# Side-chain swaps in a minibinder against a WYL domain-containing protein

The target is a WYL domain-containing protein from the Bacteroidota/Chlorobiota group.

Target sequence: MKSDILTKAIRNRNRIRFYYSTRQMVIDPYLISIDPDGRKTIYGKINNSDVVERFEFKKIYNIKVLDNENFAPRFLNAARFS

Starting binder sequence: DDDDDFDEADLLAVEPGIVLYLMQFLLKRMKPLGIARELRQDFKRFMKRFARLVYGGPPDEEYRRNLFKYFQRKFEKFYEIIQRAR

Co-folded model of the target and the binder:
């Protein structure tokens, strides 16, 4: 399932590569959500940029998890935000 | 077909620390984008409230699910503001 692949990538802090409307995208995935129209989306930071984009699940194809590349520290916890 | 099977179980798979990292990143981008101080402070308060509620709340699946539903609605509104400023 597409959502299972994306959820695992978020949990493991893996970058992902996929095609989106004919473009190849590499992102750091952070959050799966549902927009107000009920469409499934994923938020990710575009590789080599400071841009966070929202991607519709239906337009994502050929997902590859880049499990040799991690994008965030594993030590994120509540103490950093208290 | 996969798109049609998204459900509340996917919401429970959300990692709070990664979400807060995303929110911190977005907050740091708001000032260079010219977003008003009041909106930046609102987002910062939202981020801090989310952190308190997710880590300080009961270890209850129903609680977390309802919290993430609330989070998603409010986060979407701030994200749209940030996107319009780009």

Every structure and outcome here is a computed prediction, with no laboratory measurement behind it.

## Asp7→Glu + Phe75→Val

With Asp7→Glu + Phe75→Val, the binder is predicted to bind more weakly than the starting design. Position 7, in its first helix, makes no steady target contact with either acid. Phe75, in its fourth helix, lies against Leu31 and Tyr43 on the target's strands. Valine still reaches both, but probably covers this hydrophobic patch less fully.

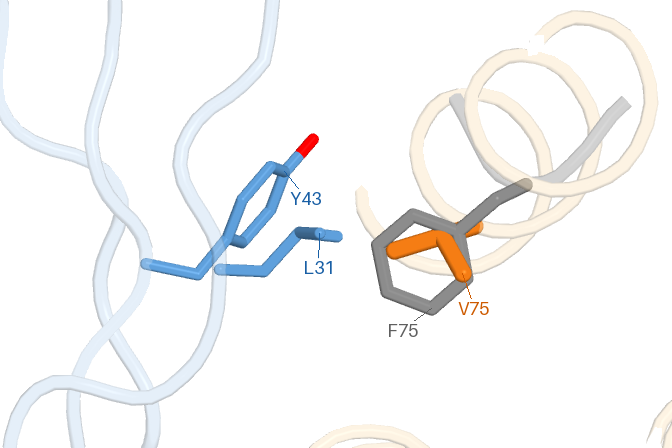
Phe75→Val beside target Leu31 and Tyr43, with the old side chain in gray, the new one in orange and target residues in blue. Dashes in these pictures mark polar contacts in a single prediction; the description keeps to bonds found in a majority of the models.

## Gln72→Ser + Phe75→Val

Predicted affinity is lower for Gln72→Ser + Phe75→Val than for the starting design. Gln72 rests on target Ser33, whereas the shorter serine only grazes Ser33 and Leu31. Val75 again keeps the phenylalanine's partners. Shrinking two side chains on one face of the fourth helix may loosen its fit, though their effects cannot be separated.

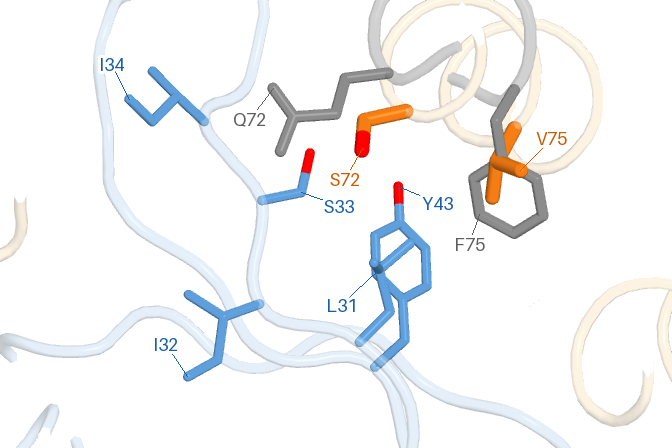
Gln72→Ser + Phe75→Val, with target Leu31, Ser33 and Tyr43.

## Phe25→Gly

Phe25→Gly is predicted to destabilize the complex. From the binder's second helix, Phe25 packs against target Lys45, Asp50 and Val52. Glycine holds none of these contacts, and the binder shifts on the target. Lost packing is a likely cause, and glycine's flexibility may also weaken the helix.

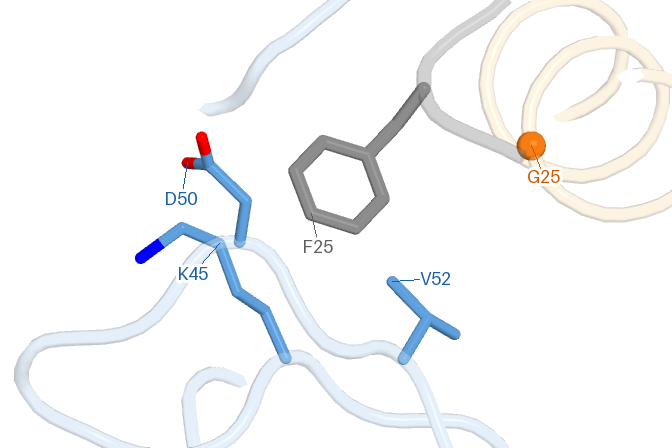
Phe25→Gly, with target Lys45, Asp50 and Val52.

## Leu20→Ala + Tyr21→Trp

The variant with Leu20→Ala + Tyr21→Trp, both in the second helix, is less likely to bind, by the model. Ala20 retains the leucine's contact with target Phe81. Trp21 stays on target Tyr30 but trades Ala72, Pro73 and Leu76 for Lys45, Val52 and Arg74, and the binder moves. The larger ring may not fit the original arrangement, although neither swap is tested alone.

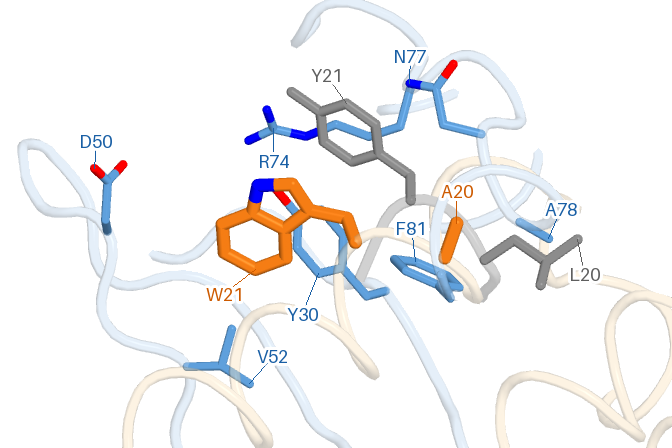
Leu20→Ala + Tyr21→Trp, with target Tyr30, Val52, Arg74 and Phe81.

## Glu15→Gln + Tyr79→His

Predicted binding is weaker with Glu15→Gln + Tyr79→His. Glu15, in a binder loop, forms a salt bridge with target Arg11 that neutral glutamine cannot make. Tyr79, in the fourth helix, lies across target Tyr43, Val52 and Arg54 and hydrogen-bonds to the backbone of the last two. Histidine keeps only Tyr43, so its shorter reach plausibly contributes. The starting design remains the best design so far.

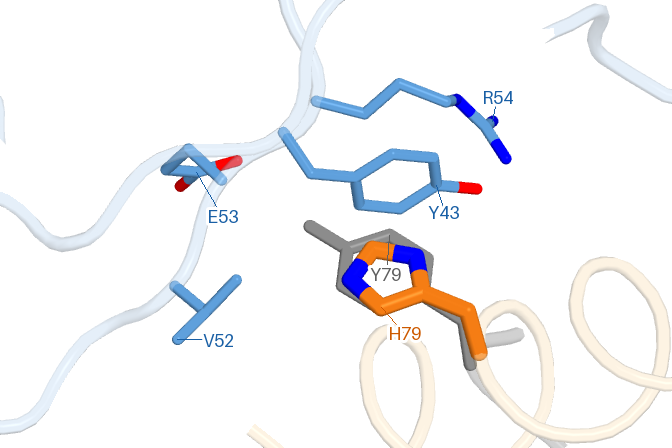
Tyr79→His, with target Tyr43, Val52 and Arg54.

## Val14→Glu

The single swap Val14→Glu is predicted to bind more tightly and is carried forward. Valine, in the first helix, touches target Leu31, whereas glutamate forms a salt bridge with Arg11 on a target helix. Binder Glu15 gives up its own bridge to that arginine, and binder Leu11 gains contact with target Thr7. Position 14 may simply be the better place from which to pair with Arg11.

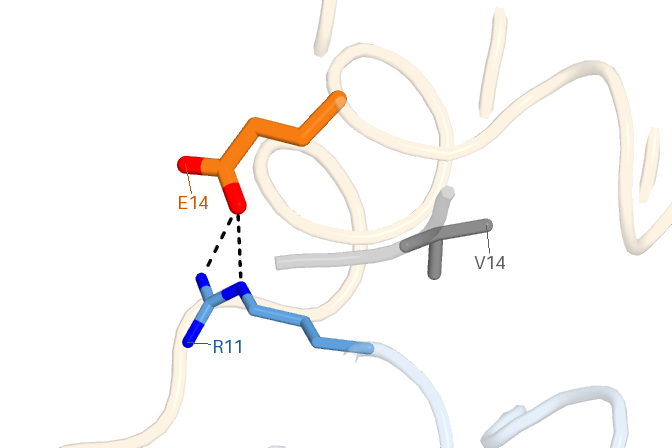
Val14→Glu beside target Arg11, with the old binder laid onto the new pose.

## Leu11→Glu + Tyr21→Leu + Phe75→Val

Together, Leu11→Glu + Tyr21→Leu + Phe75→Val give a much lower predicted affinity than the best design so far. The variant cannot be placed reliably, so its contacts are unknown. Beforehand, Leu11 packs against target Thr7, Arg11 and Ile32, Tyr21 against Tyr30, and Phe75 against Leu31 and Tyr43. Adding charge at one packing site while shrinking two others may disturb too much at once.

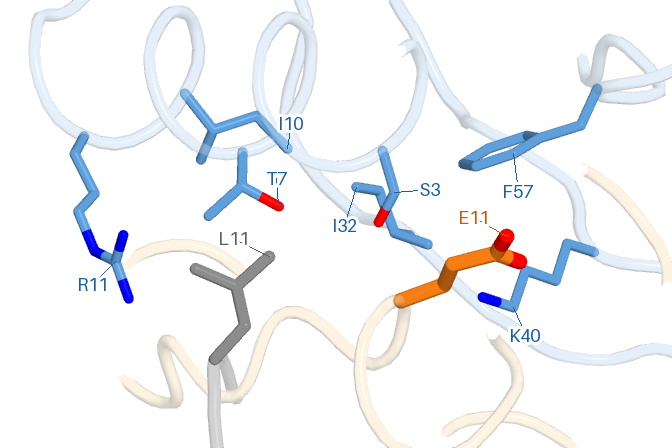
Leu11→Glu near target Thr7, Arg11 and Ile32, with the variant laid onto the earlier design's pose.

## Asp2→Gly + Glu14→His + Lys48→Gly

The model expects weaker binding from Asp2→Gly + Glu14→His + Lys48→Gly. Position 2 has no steady target contact before or after. His14 abandons the Arg11 salt bridge for target Ile10, Leu31 and Ile32, hydrogen-bonding to the Ile32 backbone as the binder shifts. In the third helix, Gly48 scarcely reaches target Phe81, on which the lysine rested. The result fits a preference for an acid at 14, but Gly48 may share the cost.

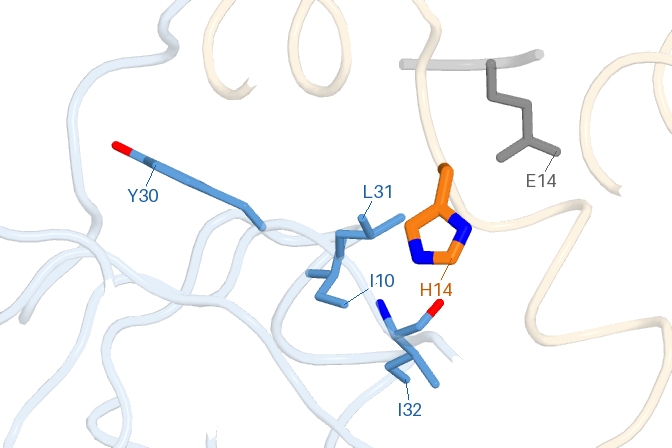
Glu14→His near target Ile10, Leu31 and Ile32, with the old binder laid onto the new pose.

## Glu8→Leu + Gln72→Ala

Glu8→Leu + Gln72→Ala is predicted to destabilize the complex severely, leaving no trustworthy binding arrangement. In the best design so far, Glu8 in the first helix rests on target Ile32 and Ile34 and forms a salt bridge with Lys40, while Gln72 only brushes Ser33 and Ile34. Both polar side chains become nonpolar, but the contacts do not show which swap matters.

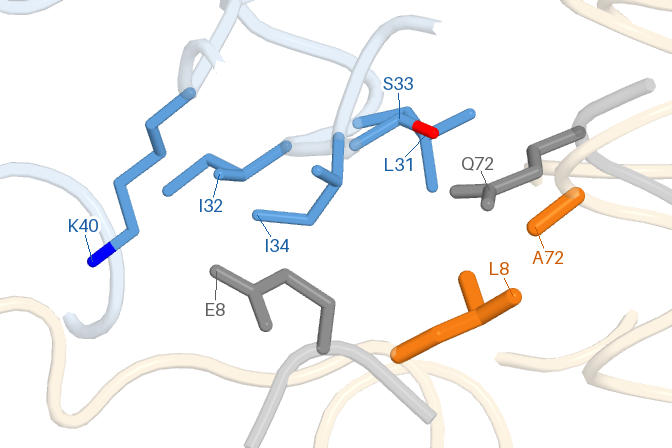
Glu8→Leu + Gln72→Ala, with target Ile32, Ser33, Ile34 and Lys40.

## Phe6→Trp

Predicted binding is far weaker with Phe6→Trp alone. Phe6, in the first helix, packs against target Ser3, Thr7, Ile32 and Lys40, and tryptophan exchanges Thr7 for Ile34. Elsewhere, binder Leu11, Ile18 and Phe68 lose target Thr7, Arg13 and Ile34, respectively. The bulkier ring may nudge other side chains out of place, though these modest changes hardly explain so large a drop.

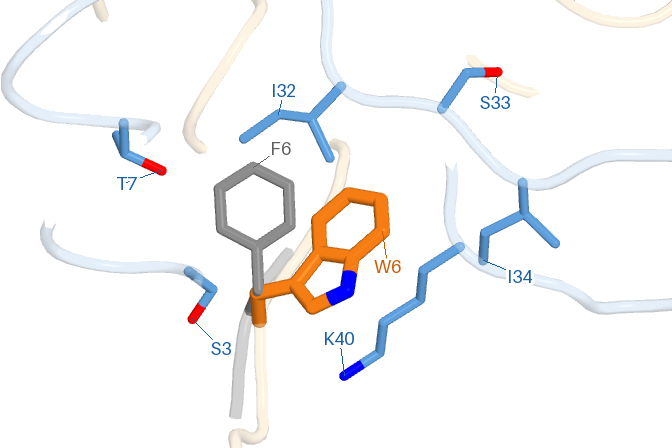
Phe6→Trp, with target Ser3, Thr7, Ile32, Ile34 and Lys40.

## Phe25→Trp + Tyr79→Phe

A variant carrying Phe25→Trp + Tyr79→Phe is much less likely to bind, by the model. Trp25 keeps target Val52, adds Val51 and hydrogen-bonds to the Asp50 backbone, but leaves Lys45. Phe79 still lies on target Tyr43 and Arg54, yet without a hydroxyl it loses the hydrogen bonds to the Val52 and Arg54 backbone. Extra bulk at 25, the missing hydroxyl at 79, or both could be responsible.

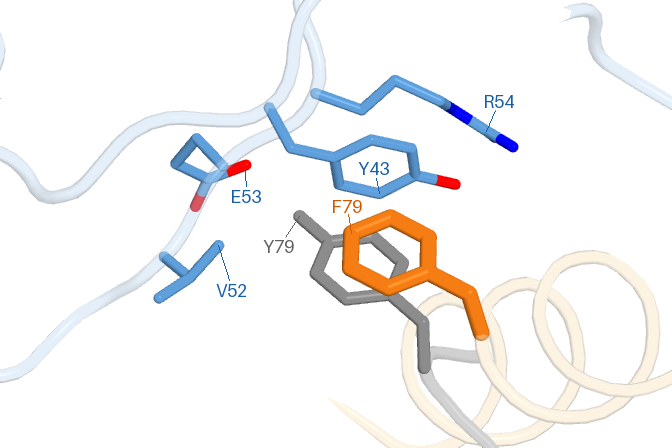
Tyr79→Phe, with target Tyr43, Val52, Glu53 and Arg54.

## Glu8→Ser

Glu8→Ser leaves predicted affinity about unchanged and is not kept. Serine loses the salt bridge to target Lys40 and the packing on Ile34, and only skims Ile32. That bridge therefore seems dispensable, so its loss alone is unlikely to explain the earlier result with Glu8→Leu + Gln72→Ala.

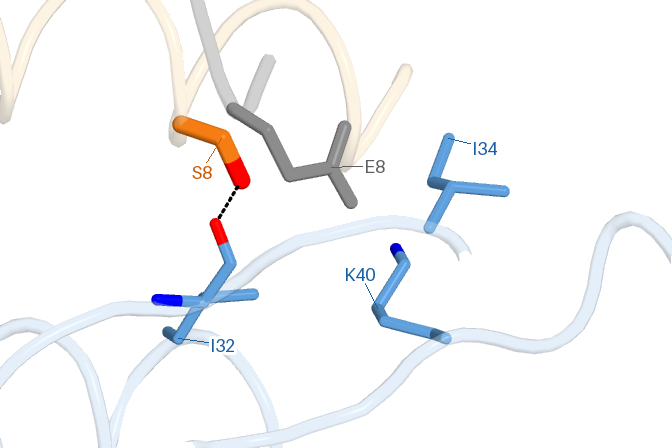
Glu8→Ser, with target Ile32, Ile34 and Lys40.

## Glu15→Thr + Phe25→Leu + Ala51→Tyr

Predicted binding is stronger with Glu15→Thr + Phe25→Leu + Ala51→Tyr, which becomes the best design so far. Thr15 touches target Arg11, as the glutamate did once Glu14 took over the salt bridge. Leu25 keeps target Lys45 and Val52 and exchanges Asp50 for Tyr30. In the third helix, Tyr51 reaches target Ala78, where alanine made no steady contact.

Added packing at 51 and a compact hydrophobic side chain at 25 are both plausible contributors. The gain comes even though binder Tyr79 loses its packing and hydrogen bond with target Val52.

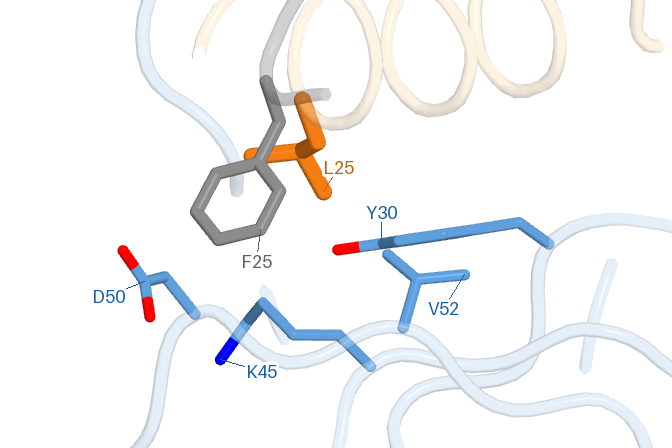
Phe25→Leu, with target Tyr30, Lys45, Asp50 and Val52.

## Glu76→Lys

With Glu76→Lys, the binder is predicted to bind far more weakly and has no dependable placement on the target. Glu76, in the fourth helix, hydrogen-bonds to target Ser33 and Tyr43, touches Pro36 and forms a salt bridge with Arg54. Lysine cannot accept those hydrogen bonds and would bring a positive charge near the arginine, which probably explains the drop.

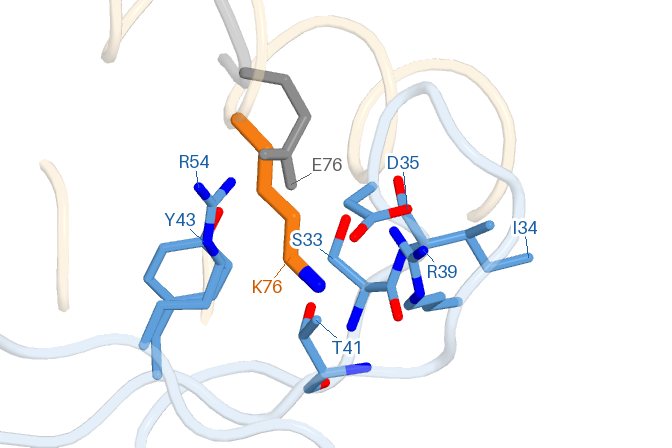
Glu76→Lys near target Ser33, Tyr43 and Arg54, with the variant laid onto the earlier design's pose.

## Tyr21→Glu + Phe68→Tyr

Tyr21→Glu + Phe68→Tyr makes little difference to predicted binding, and neither swap is retained. Glu21 keeps the contact with target Tyr30 and adds Pro73, Arg74, a salt bridge to Arg13 and a hydrogen bond to the Arg74 backbone. In the fourth helix, Tyr68 replaces packing on target Ser33 with a hydrogen bond to the Ile34 backbone. Small packing losses elsewhere, or the cost of stripping water from polar groups, may offset these gains.

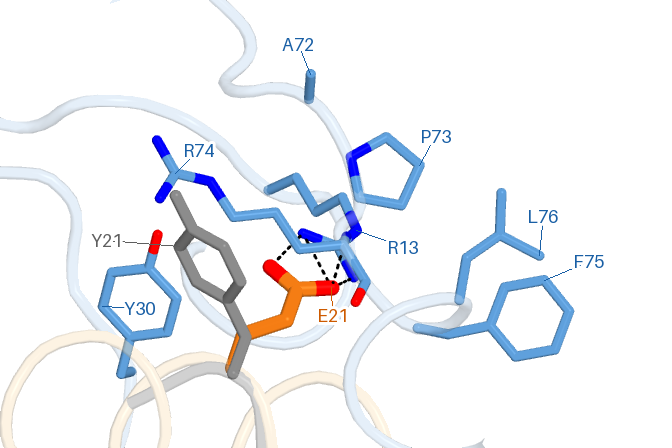
Tyr21→Glu, with target Arg13, Tyr30, Pro73 and Arg74.

## Tyr51→Ile + Glu76→Tyr + Tyr79→Met

Predicted affinity falls sharply with Tyr51→Ile + Glu76→Tyr + Tyr79→Met. Ile51 still touches target Ala78. Tyr76 leans on target Asp35 and Pro36, without the glutamate's hydrogen bonds or salt bridge. Met79 keeps target Tyr43 but loses Arg54, including the backbone hydrogen bond. Dismantling the polar network around Arg54 is the likeliest cause, consistent with the other swaps at 76 and 79.

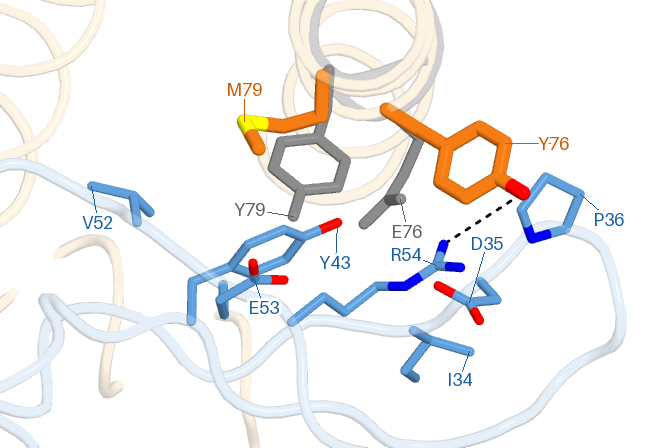
Glu76→Tyr + Tyr79→Met, with target Asp35, Pro36, Tyr43 and Arg54.

## Gly17→Asp + Ile18→Leu

Gly17→Asp + Ile18→Leu, both in the second helix, is predicted to stabilize the complex and is carried forward. Where glycine had no steady contact, Asp17 forms a salt bridge with target Arg13 and touches target Phe75. Leu18 retains the isoleucine's partners, Ile10, Arg13 and Tyr30, and extends to the target's loop residues Phe71 and Pro73. Charge pairing and broader hydrophobic packing may both help, but neither is isolated.

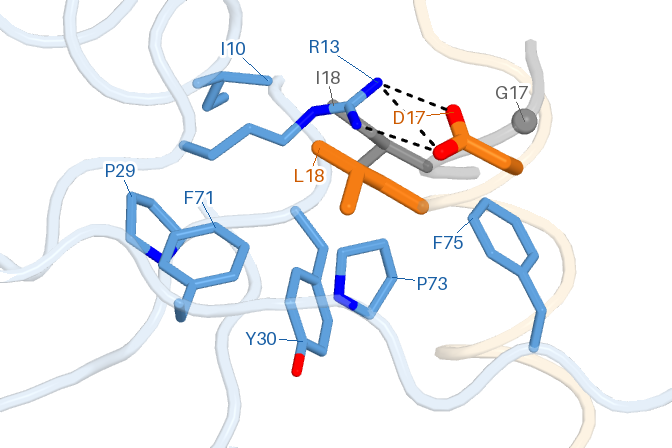
Gly17→Asp + Ile18→Leu, with target Ile10, Arg13, Tyr30, Phe71, Pro73 and Phe75.

## Val19→Asn + Gln72→Val

By the model, Val19→Asn + Gln72→Val is far less likely to bind, and its position on the target is uncertain. Val19, in the second helix, has only glancing contact with target Tyr30 and Leu31. Gln72 now hydrogen-bonds to the backbone of target Ile34, which a valine side chain cannot do. Losing that bond may matter, as may asparagine's poorer fit within a helix.

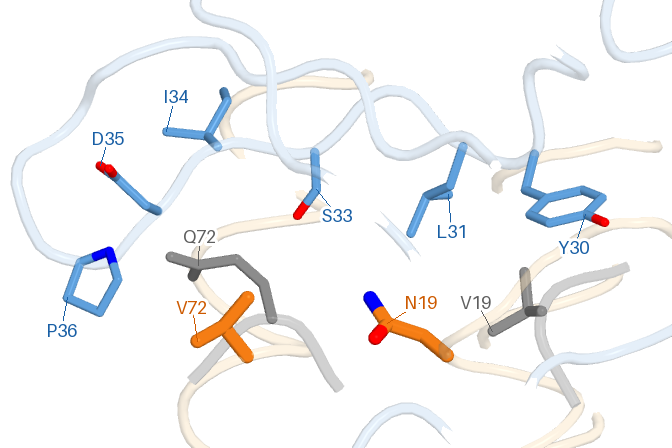
Val19→Asn + Gln72→Val, with target Tyr30, Leu31, Ser33 and Ile34.

## The final design and what the target wants

The best design overall carries Val14→Glu + Glu15→Thr + Gly17→Asp + Ile18→Leu + Phe25→Leu + Ala51→Tyr. It is predicted to bind much more tightly than the starting design, with a confidently modelled interface.

Final binder sequence: DDDDDFDEADLLAETPDLVLYLMQLLLKRMKPLGIARELRQDFKRFMKRFYRLVYGGPPDEEYRRNLFKYFQRKFEKFYEIIQRAR

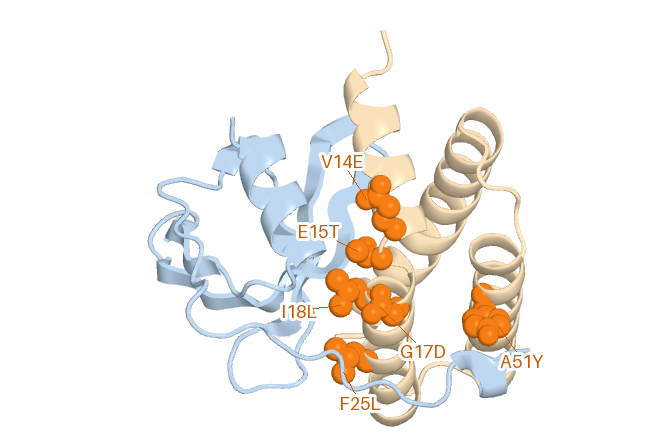
The final complex, with the target in pale blue, the binder in pale orange and side chains that differ from the start as orange spheres.

The predictions favor hydrophobic cover for the target's strands around Tyr30, Leu31, Tyr43 and Val52, supplied by binder Leu18, Leu22, Leu25 and Phe75. Binder Leu11 packs against the target helix bearing Thr7 and Ile10, and Tyr51 covers target Ala78 and Phe81.

They also favor acids facing the target's arginines: binder Glu14 for Arg11, Glu76 for Arg54 and, with less direct support, Asp17 for Arg13. Binder Tyr79 and Gln72 add hydrogen bonds to the target backbone. Every variant replacing either has lower predicted affinity, though always alongside other swaps. Binder positions 8 and 21 appear more tolerant, accepting serine and glutamate, respectively.

The clearest things to avoid in the binder are lysine at 76, tryptophan at 6 and glycine at 25. On evidence from combined swaps only, the predictions also disfavor valine at 75 and tryptophan at 21 or 25.